# Fitting an antibody Fv to a bacterial ribonuclease H-like protein

An arginine on a strand of the target, a 14.7 kDa bacterial ribonuclease H-like protein, stood out in the starting complex. The antibody's heavy chain paired an aspartate with its charge, laid a tyrosine against it and hydrogen-bonded to it.

Target sequence: MTLTIHIDGAARGNPGPAAFAAVFLQDGQLLLEEKQFVGKTTNNVAEYLALLHALRRAAQMGARRLHIFSDSELLVRQMTGVYQVRDPKLRQLYEQAQELVRQFEEVRLTHVPRKQNRQADKLCNQALDEAERLGLTDHHPS

Starting Fv: VH: EVQLVESGGGLVQPGGSLRLSCAASGFTFSSYDMVWVRQAPGKGLEWVAFIEYDESKKYYADTMKGRFTISRDNSKNTLYLQMNSLRAEDTAVYYCTRHNYVNPAKEVWGQGTLVTVSS VL: DIQMTQSPSSLSASVGDRVTITCSASSSVTNVYWYQQKPGKSPKPWIYRTDNLYSGVPSRFSGSGSGTDFTLTISSLQPEDFATYYCQHPSEESFTFGQGTKVEIK

Predicted complex (target, then binder):
């Protein structure tokens, strides 16, 4: 089984309320869309959480070959070895992602412009909007 | 078992042409980038060319100067190297390798094919 | 173009010795890869992304470095470690190798 996956992570603030999304396709056919609010963190951490979720879900679906698209240049360059991962938080997530990657027959990770990642971006914003409506974001601590 | 088997090497005169093949088996060939590397007798490794899984990008070492063309036929699980205007310094064993930037632990090398350029 | 220069070109050592091989890049690079090659054989992937051992590589091997200077270290040389070692910088557009370091028995 080969899956195509579009991922996105976003935060509103630095750090701020954050969410991730993943869109799973097989042979151009949509199989699954997921989104999740993850609390307060940074954009880069949210992007890695999206990748980790996608890898774990793909394994549960029995996939052996993955093509993952991300609009995060940092994520793609770190995962392909072009950039070193110096931040301790990102390093821990990177190492978890690399361990999961080894379990697949093949993983390809491609950077795409945001306009080619619209559905994942939309799902991220929906998760953040819902979290705000439900009062899950911290606006002003007393 | 994952295998890469190079073929098409042999003796050729300077100025001649030769096409090398690399037959892939035991994995999904169309999902991997591929690389040619050569090694002259008694010398070190020299990168020759790179091709993406879908042929969208091809890169060559500067020393090849437009004489070599990398290509692939994903329906036949085969990588090619077309070598034209051959010179004595092109004498080498030519290796193919499969490449994955995200998971380099999957790198595999063939056994090589010898090209000898001599009068 | 980034040039990779290995030092030394060759060395002689005894079983049990600590061996260090260096690889210098002409400009800053993120990572280097290492390969082991024995006479008459294809190169074997040995270390990826500077300090990660490929499967089956003994733990006496290690890699380190950053910027322009990288090393491969063998903590206690074994008879099966006599080989030529190559460093490489694989970039998005280039796969340049160092010239190699031959490790010989003393």
């Amino acid at each position: 089984m080969t899956l195509t996956i579009h991922i996105d992570g976003a935060a509103r603030g630095n750090p701020g309320p954050a969410a991730f999304a993943a869109v799973f396709l097989q042979d151009g056919q949509l199989l699954l869309e997921e989104k999740q609010f993850v609390g307060k963190t940074t954009n880069n951490v949210a992007e890695y959480l999206a990748l980790l979720h996608a890898l774990r879900r793909a394994a549960q679906m029995g996939a052996r070959r993955l093509h993952i698209f991300s609009d995060s240049e940092l994520l793609v360059r770190q995962m392909t070895g072009v950039y070193q991962v110096r931040d301790p938080k990102l390093r821990q997530l990177y190492e978890q992602a690399q361990e999961l990657v080894r379990q697949f027959e093949e993983v390809r990770l491609t950077h795409v412009p945001r306009k080619q990642n619209r559905q994942a971006d939309k799902l991220c914003n929906q998760a953040l909007d819902e979290a705000e409506r439900l009062g899950l974001t911290d606006h002003h601590p007393s | 078992e994952v295998q890469l088997v190079e073929s098409g090497g042999g003796l050729v005169q300077p100025g001649g042409s030769l096409r090398l093949s690399c037959a892939a088996s035991g994995f999904t060939f169309s999902s991997y980038d591929m690389v040619w590397v050569r090694q002259a007798p008694g010398k070190g490794l020299e990168w020759v060319a790179f091709i993406e899984y879908d042929e969208s990008k091809k890169y060559y070492a500067d020393t090849m100067k437009g004489r070599f063309t990398i290509s692939r036929d994903n329906s036949k699980n085969t990588l090619y190297l077309q070598m034209n205007s051959l010179r004595a310094e092109d004498t080498a064993v030519y290796y193919c390798t499969r490449h994955n930037y995200v998971n380099p632990a999957k790198e595999v090398w063939g056994q090589g094919t010898l090209v000898t350029v001599s009068s | 173009d980034i040039q990779m220069t290995q030092s030394p070109s060759s060395l002689s050592a005894s079983v049990g010795d600590r061996v260090t091989i260096t690889c210098s890049a002409s400009s800053s690079v993120t990572n280097v890869y290492w390969y082991q090659q024995k006479p008459g054989k294809s190169p074997k992937p040995w270390i990826y992304r500077t300090d990660n051992l490929y499967s089956g590589v003994p733990s006496r091997f290690s890699g380190s470095g950053s910027g322009t200077d990288f090393t491969l270290t063998i903590s206690s040389l074994q008879p099966e470690d006599f080989a030529t070692y190559y460093c490489q910088h694989p970039s998005e557009e280039s796969f340049t190798f160092g010239q190699g370091t031959k490790v010989e028995i003393k």

All structures and outcomes here were computed rather than measured, and real binding may differ. Residues marked heavy or light belong to the antibody and are numbered sequentially along each chain. Each candidate was made from, and compared with, the best design so far, called the parent.

## 1. Light p.Glu92Asp

Light Glu92, in CDR-L3, formed a salt bridge with target Arg77 and rested against target Val82. Shortening it to aspartate brought a predicted loss. The complex could not be modelled with confidence, so the cause remained unclear.

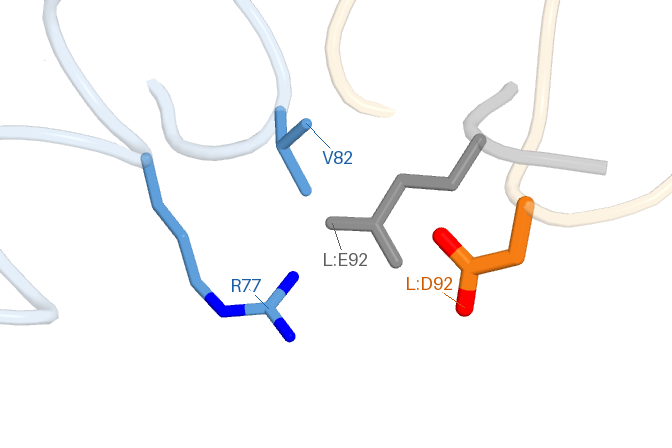
Light p.Glu92Asp is overlaid on the parent's pose, with the old side chain gray, the new one orange, and target Arg77 and Val82 blue. In every panel, a dashed line is a polar contact in that particular model; the text counts only contacts that most of the models share.

## 2. Heavy p.Tyr32Leu

In CDR-H1, heavy Tyr32 hydrogen-bonded to the backbone of target Glu105 and lay against target Glu106. The leucine candidate ranked lower and had no reliable placement. Leucine lacks both the flat ring and the hydroxyl, either of which may have mattered.

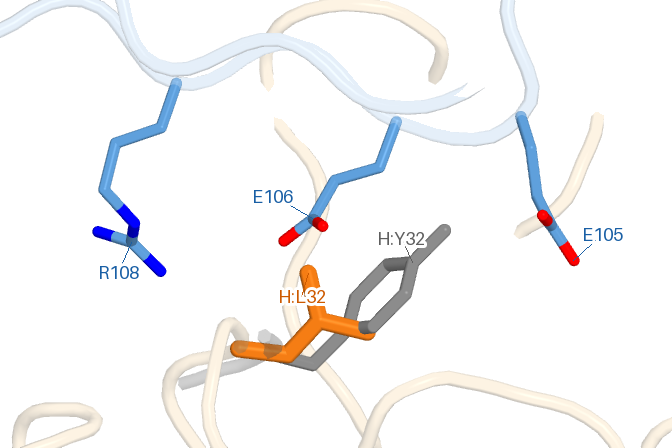
Heavy p.Tyr32Leu is overlaid on the parent's pose near target Glu105, Glu106 and Arg108.

## 3. Light p.Thr30Asp/p.Tyr48Val

Light Thr30, in CDR-L1, hydrogen-bonded to the backbone of target Val82 and touched target Gln84, while light Tyr48, in the framework, grazed target Arg102. Computed binding went down when both were replaced. No dependable structure emerged, and neither replacement could be blamed alone.

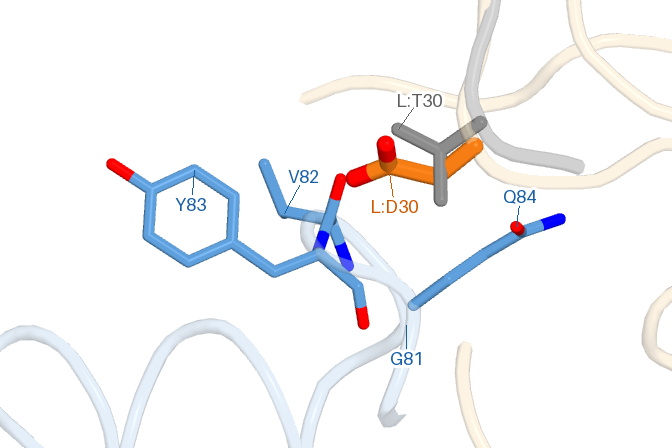
Light p.Thr30Asp is overlaid on the parent's pose beside target Gly81 through Gln84.

## 4. Heavy p.Asn100His

Heavy Asn100, in CDR-H3, hydrogen-bonded to the backbone of target Val107. Histidine was predicted to be deleterious, and the binding geometry became uncertain. Its bulkier ring perhaps could not meet the strand as the small amide had.

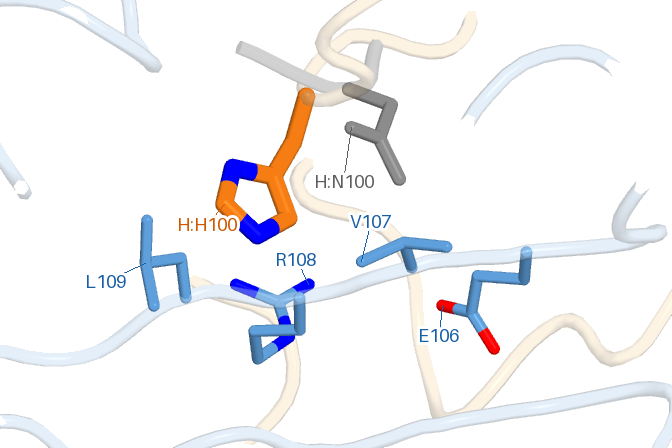
Heavy p.Asn100His is overlaid on the parent's pose beside target Glu106 through Leu109.

## 5. Heavy p.Tyr53Lys/p.Val102Trp

Heavy Tyr53, in CDR-H2, leaned on target Arg108, and heavy Val102, in CDR-H3, nestled among target Val101, Val107 and Leu109. The candidate ranked worse, with no trustworthy pose. Lysine may have repelled the arginine, or tryptophan may have overfilled the hydrophobic patch, but their effects were not separated.

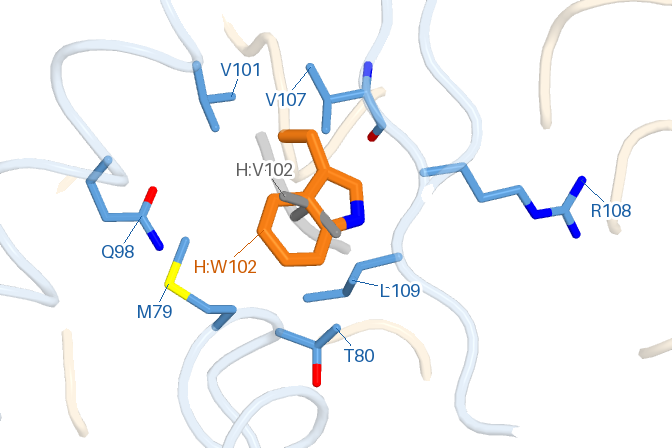
Heavy p.Val102Trp appears with target residues including Val101, Val107 and Leu109.

## 6. Heavy p.Ser31Asp

Heavy Ser31, in CDR-H1, touched and hydrogen-bonded to target Glu106, while its backbone bonded to target Arg108. Aspartate produced a predicted loss. Its contacts could not be established, although repulsion from the carboxylate of target Glu106 was a plausible cause.

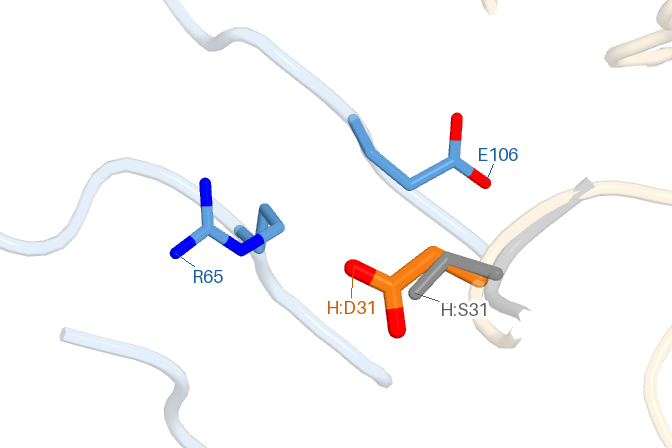
Heavy p.Ser31Asp appears with target Arg65 and Glu106.

## 7. Heavy p.Val102Arg

This replacement changed only heavy Val102, the neighbour of target Val101, Val107 and Leu109. The candidate ranked lower and could not be placed confidently. A long, charged side chain probably suited this patch poorly, since burying a charge without a partner is costly.

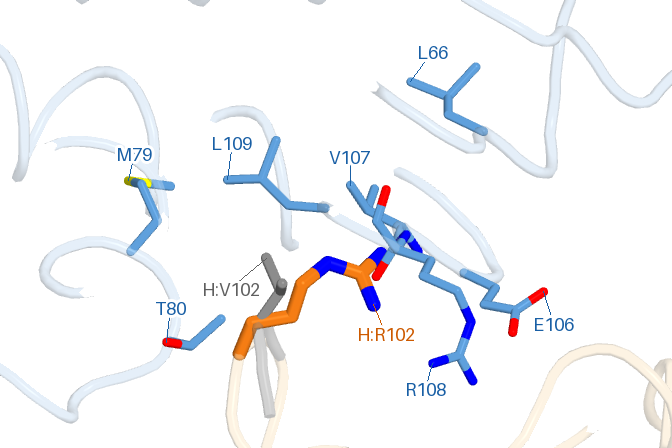
Heavy p.Val102Arg is overlaid on the parent's pose near target residues including Val107, Arg108 and Leu109.

## 8. Light p.Asn31Gly

Light Asn31, in CDR-L1, had no consistent contact with the target. With glycine there, computed binding went down and the pose became doubtful. The contacts did not explain this, though glycine may have loosened the loop.

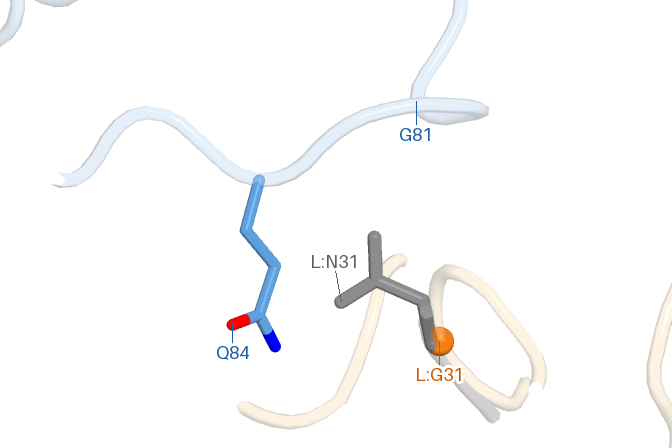
Light p.Asn31Gly is overlaid on the parent's pose near target Gly81 and Gln84.

## 9. Light p.Thr30Ala

Alanine replaced light Thr30, which had bonded to the backbone of target Val82 and touched target Gln84. The candidate ranked better and became the parent. Light Ala30 lay against target Val82 and Tyr83, and its backbone hydrogen-bonded to target Gln84, suggesting that a smaller side chain let the loops settle together. Elsewhere, heavy Thr28 gained a hydrogen bond to target Arg65, and heavy Val102 reached target Arg108.

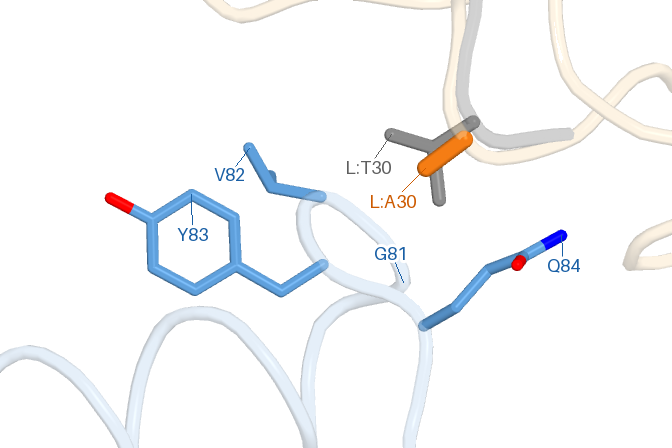
Light p.Thr30Ala appears with target Gly81, Val82, Tyr83 and Gln84.

## 10. Heavy p.Asp33Thr/light p.Asn31His

Heavy Asp33, in CDR-H1, formed a salt bridge with target Arg108, and in this parent light Asn31 hydrogen-bonded to the backbone of target Gly81. Replacing both was predicted to be deleterious and left no convincing arrangement. The missing charge, the larger histidine or both could have been responsible.

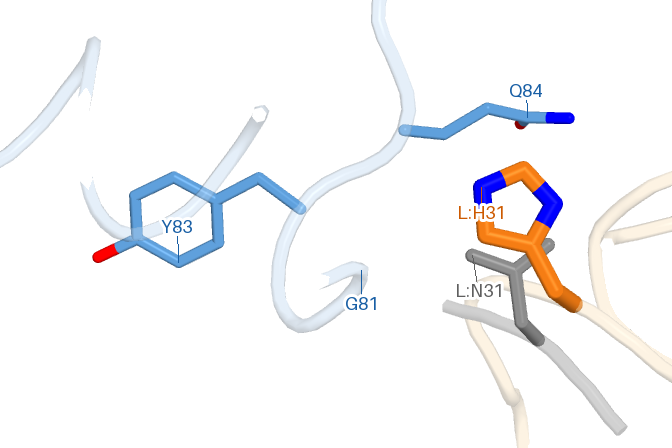
Light p.Asn31His appears with target Gly81, Tyr83 and Gln84.

## 11. Heavy p.Asn103Gln

Heavy Asn103, in CDR-H3, rested on target Val101. Lengthening it to glutamine gave a predicted gain and was carried forward. The new residue hydrogen-bonded to the backbones of target Val101, Phe104 and Val107, and pressed against target Val101, Glu106 and Val107. The extra methylene probably brought the amide within reach of that backbone. This apparently outweighed losing the bond from heavy Thr28 to target Arg65 and the contacts of heavy Val102 with target Arg108 and Leu109.

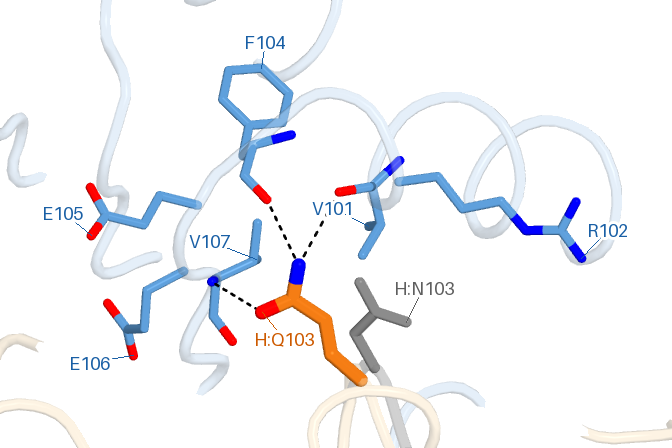
Heavy p.Asn103Gln appears with target residues including Val101, Phe104 and Val107.

## 12. Heavy p.Ser31Gly

Heavy Ser31 still touched target Glu106 and bonded through its backbone to target Arg108. Computed binding went up with glycine, making this the parent. Only the backbone bond remained at this position. Heavy Tyr32 also lost its contact with target Glu106, while light Glu92 regained its contact with target Val82. Removing the side chain may have eased crowding or allowed a more favorable backbone shape.

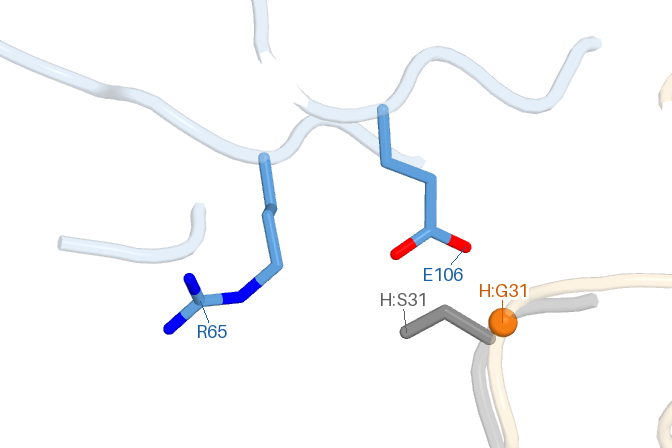
Heavy p.Ser31Gly appears with target Arg65 and Glu106.

## 13. Light p.Glu92Asp

Aspartate again replaced light Glu92, which paired with target Arg77 and touched target Val82. This time it was predicted to be neutral, and the parent stayed. The salt bridge survived, but the valine contact did not. The contrast with candidate 1 suggested that the cost of a replacement depended on the rest of the interface.

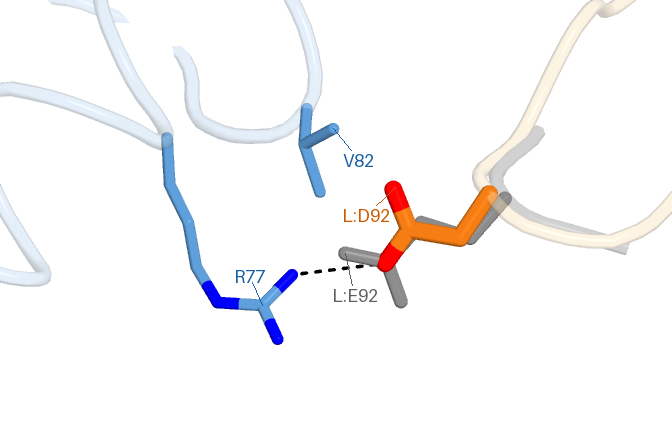
Light p.Glu92Asp appears with target Arg77 and Val82.

## 14. Heavy p.Tyr101Phe/light p.Glu92Asp

Heavy Tyr101, in CDR-H3, lay against target Thr80, while light Glu92 engaged target Arg77 and Val82. The candidate ranked higher, and both replacements were kept. Heavy Phe101 stayed on target Thr80, light Asp92 made no lasting contact, and heavy Tyr32 touched target Glu106 again. Since the aspartate alone had been neutral, phenylalanine was the likelier contributor, perhaps by sparing a hydroxyl from burial.

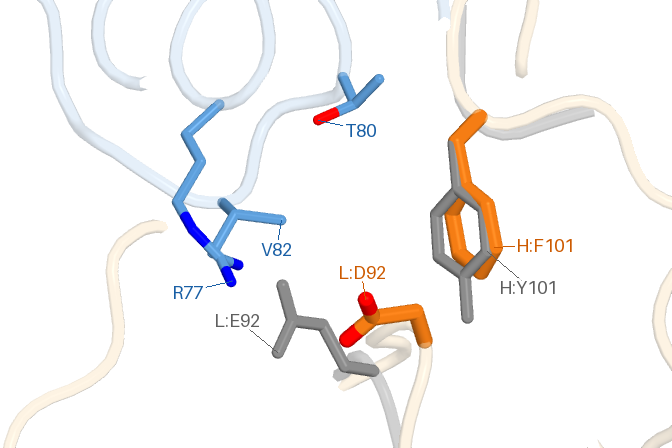
Heavy p.Tyr101Phe and light p.Glu92Asp appear with target Arg77, Thr80 and Val82.

## 15. Heavy p.Glu107Gln

Heavy Glu107, in CDR-H3, made no persistent target contact. Removing its charge left the ranking about the same, so the parent was retained. Glutamine likewise found no partner on the target. Heavy Lys106 took over from heavy Tyr32 in bonding to the backbone of target Glu105, and light Asp92 formed a salt bridge with target Arg77, with no evident net benefit.

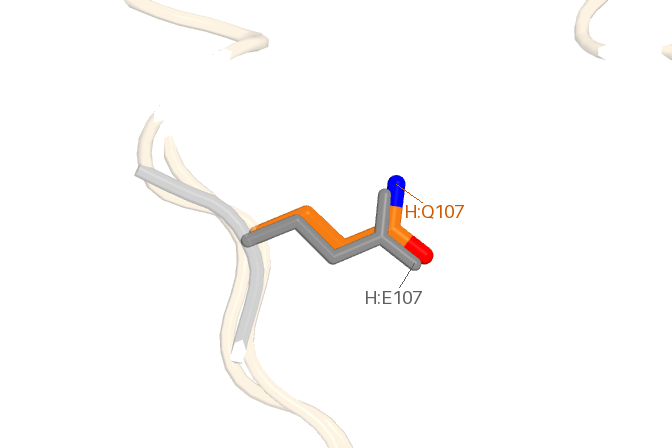
Heavy p.Glu107Gln appears with no target residue close enough to draw.

## 16. Heavy p.Gly31Ser

Serine was restored in place of heavy Gly31, whose backbone bonded to target Arg108. The result was a predicted loss. Yet serine kept that bond, and also touched and hydrogen-bonded to target Glu106. The contacts therefore did not explain the ranking, and glycine's conformational freedom may have been worth more.

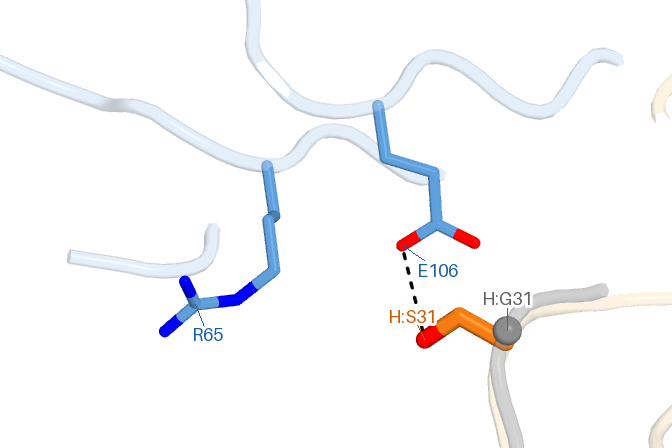
Heavy p.Gly31Ser appears with target Arg65 and Glu106.

## 17. Heavy p.Ala105Trp/p.Glu107Gln

Neither heavy Ala105 nor heavy Glu107, both in CDR-H3, consistently touched the target. Replacing them together was predicted to be beneficial, and both changes were carried forward. Heavy Trp105 lay across target Val101 and Arg102, while heavy Gln107 remained unengaged. Heavy Lys106 again replaced heavy Tyr32 at the backbone of target Glu105. Because glutamine alone had been neutral, the gain probably came from the broad indole covering this helix surface.

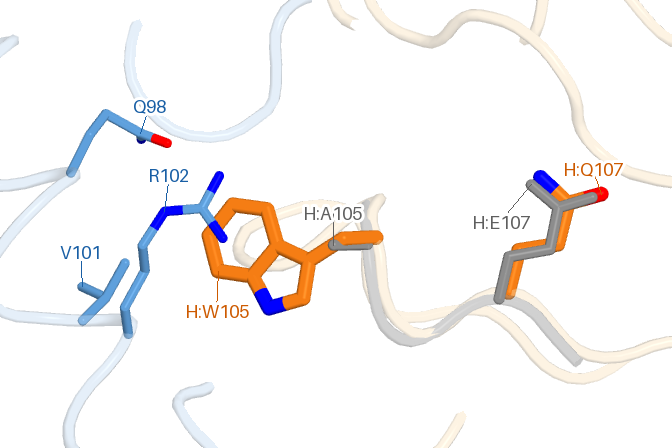
Heavy p.Ala105Trp/p.Glu107Gln appears with target Gln98, Val101 and Arg102.

## The resulting design

Candidate 17 was the best overall and ranked far higher than the start. It carried heavy p.Ser31Gly/p.Tyr101Phe/p.Asn103Gln/p.Ala105Trp/p.Glu107Gln and light p.Thr30Ala/p.Glu92Asp.

Final Fv: VH: EVQLVESGGGLVQPGGSLRLSCAASGFTFSGYDMVWVRQAPGKGLEWVAFIEYDESKKYYADTMKGRFTISRDNSKNTLYLQMNSLRAEDTAVYYCTRHNFVQPWKQVWGQGTLVTVSS VL: DIQMTQSPSSLSASVGDRVTITCSASSSVANVYWYQQKPGKSPKPWIYRTDNLYSGVPSRFSGSGSGTDFTLTISSLQPEDFATYYCQHPSDESFTFGQGTKVEIK

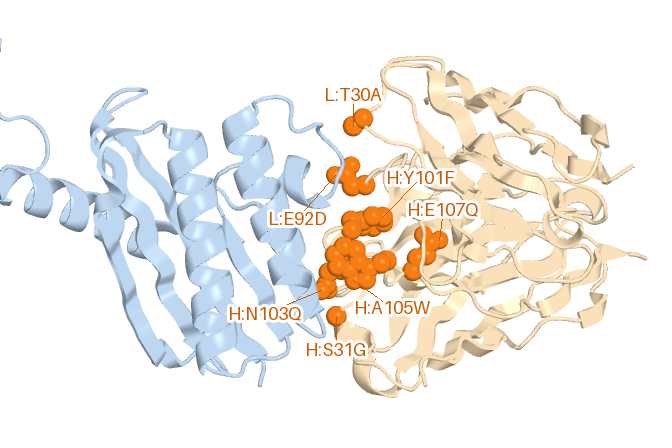
The final complex shows the target in pale blue, the antibody in pale orange and the side chains that differ from the start as orange spheres.

## What this target wanted from a binder

The predictions favored a CDR-H3 that combined hydrophobic packing with hydrogen bonds to the target's backbone. Heavy Phe101 met target Thr80, compact heavy Val102 fitted among target Val101, Val107 and Leu109, and heavy Trp105 covered target Val101 and Arg102. The backbone was best served by a short amide at heavy 100 and a longer one at heavy 103.

Around target Arg108, the favored design had glycine at heavy 31 and retained an acid at heavy 33 and tyrosines at heavy 32 and 53. Against the target loop from Gly81 to Gln84, the predictions favored a small alanine at light 30 beside light Asn31. Light Arg49, never varied, hydrogen-bonded to target Met79, Tyr94 and Gln98.

The predictions argued against arginine at heavy 102, an acid at heavy 31, leucine at heavy 32, histidine at heavy 100 and glycine at light 31. Tryptophan at heavy 102 and the replacements at heavy 33 and 53 also warranted caution, although these were tested only in pairs.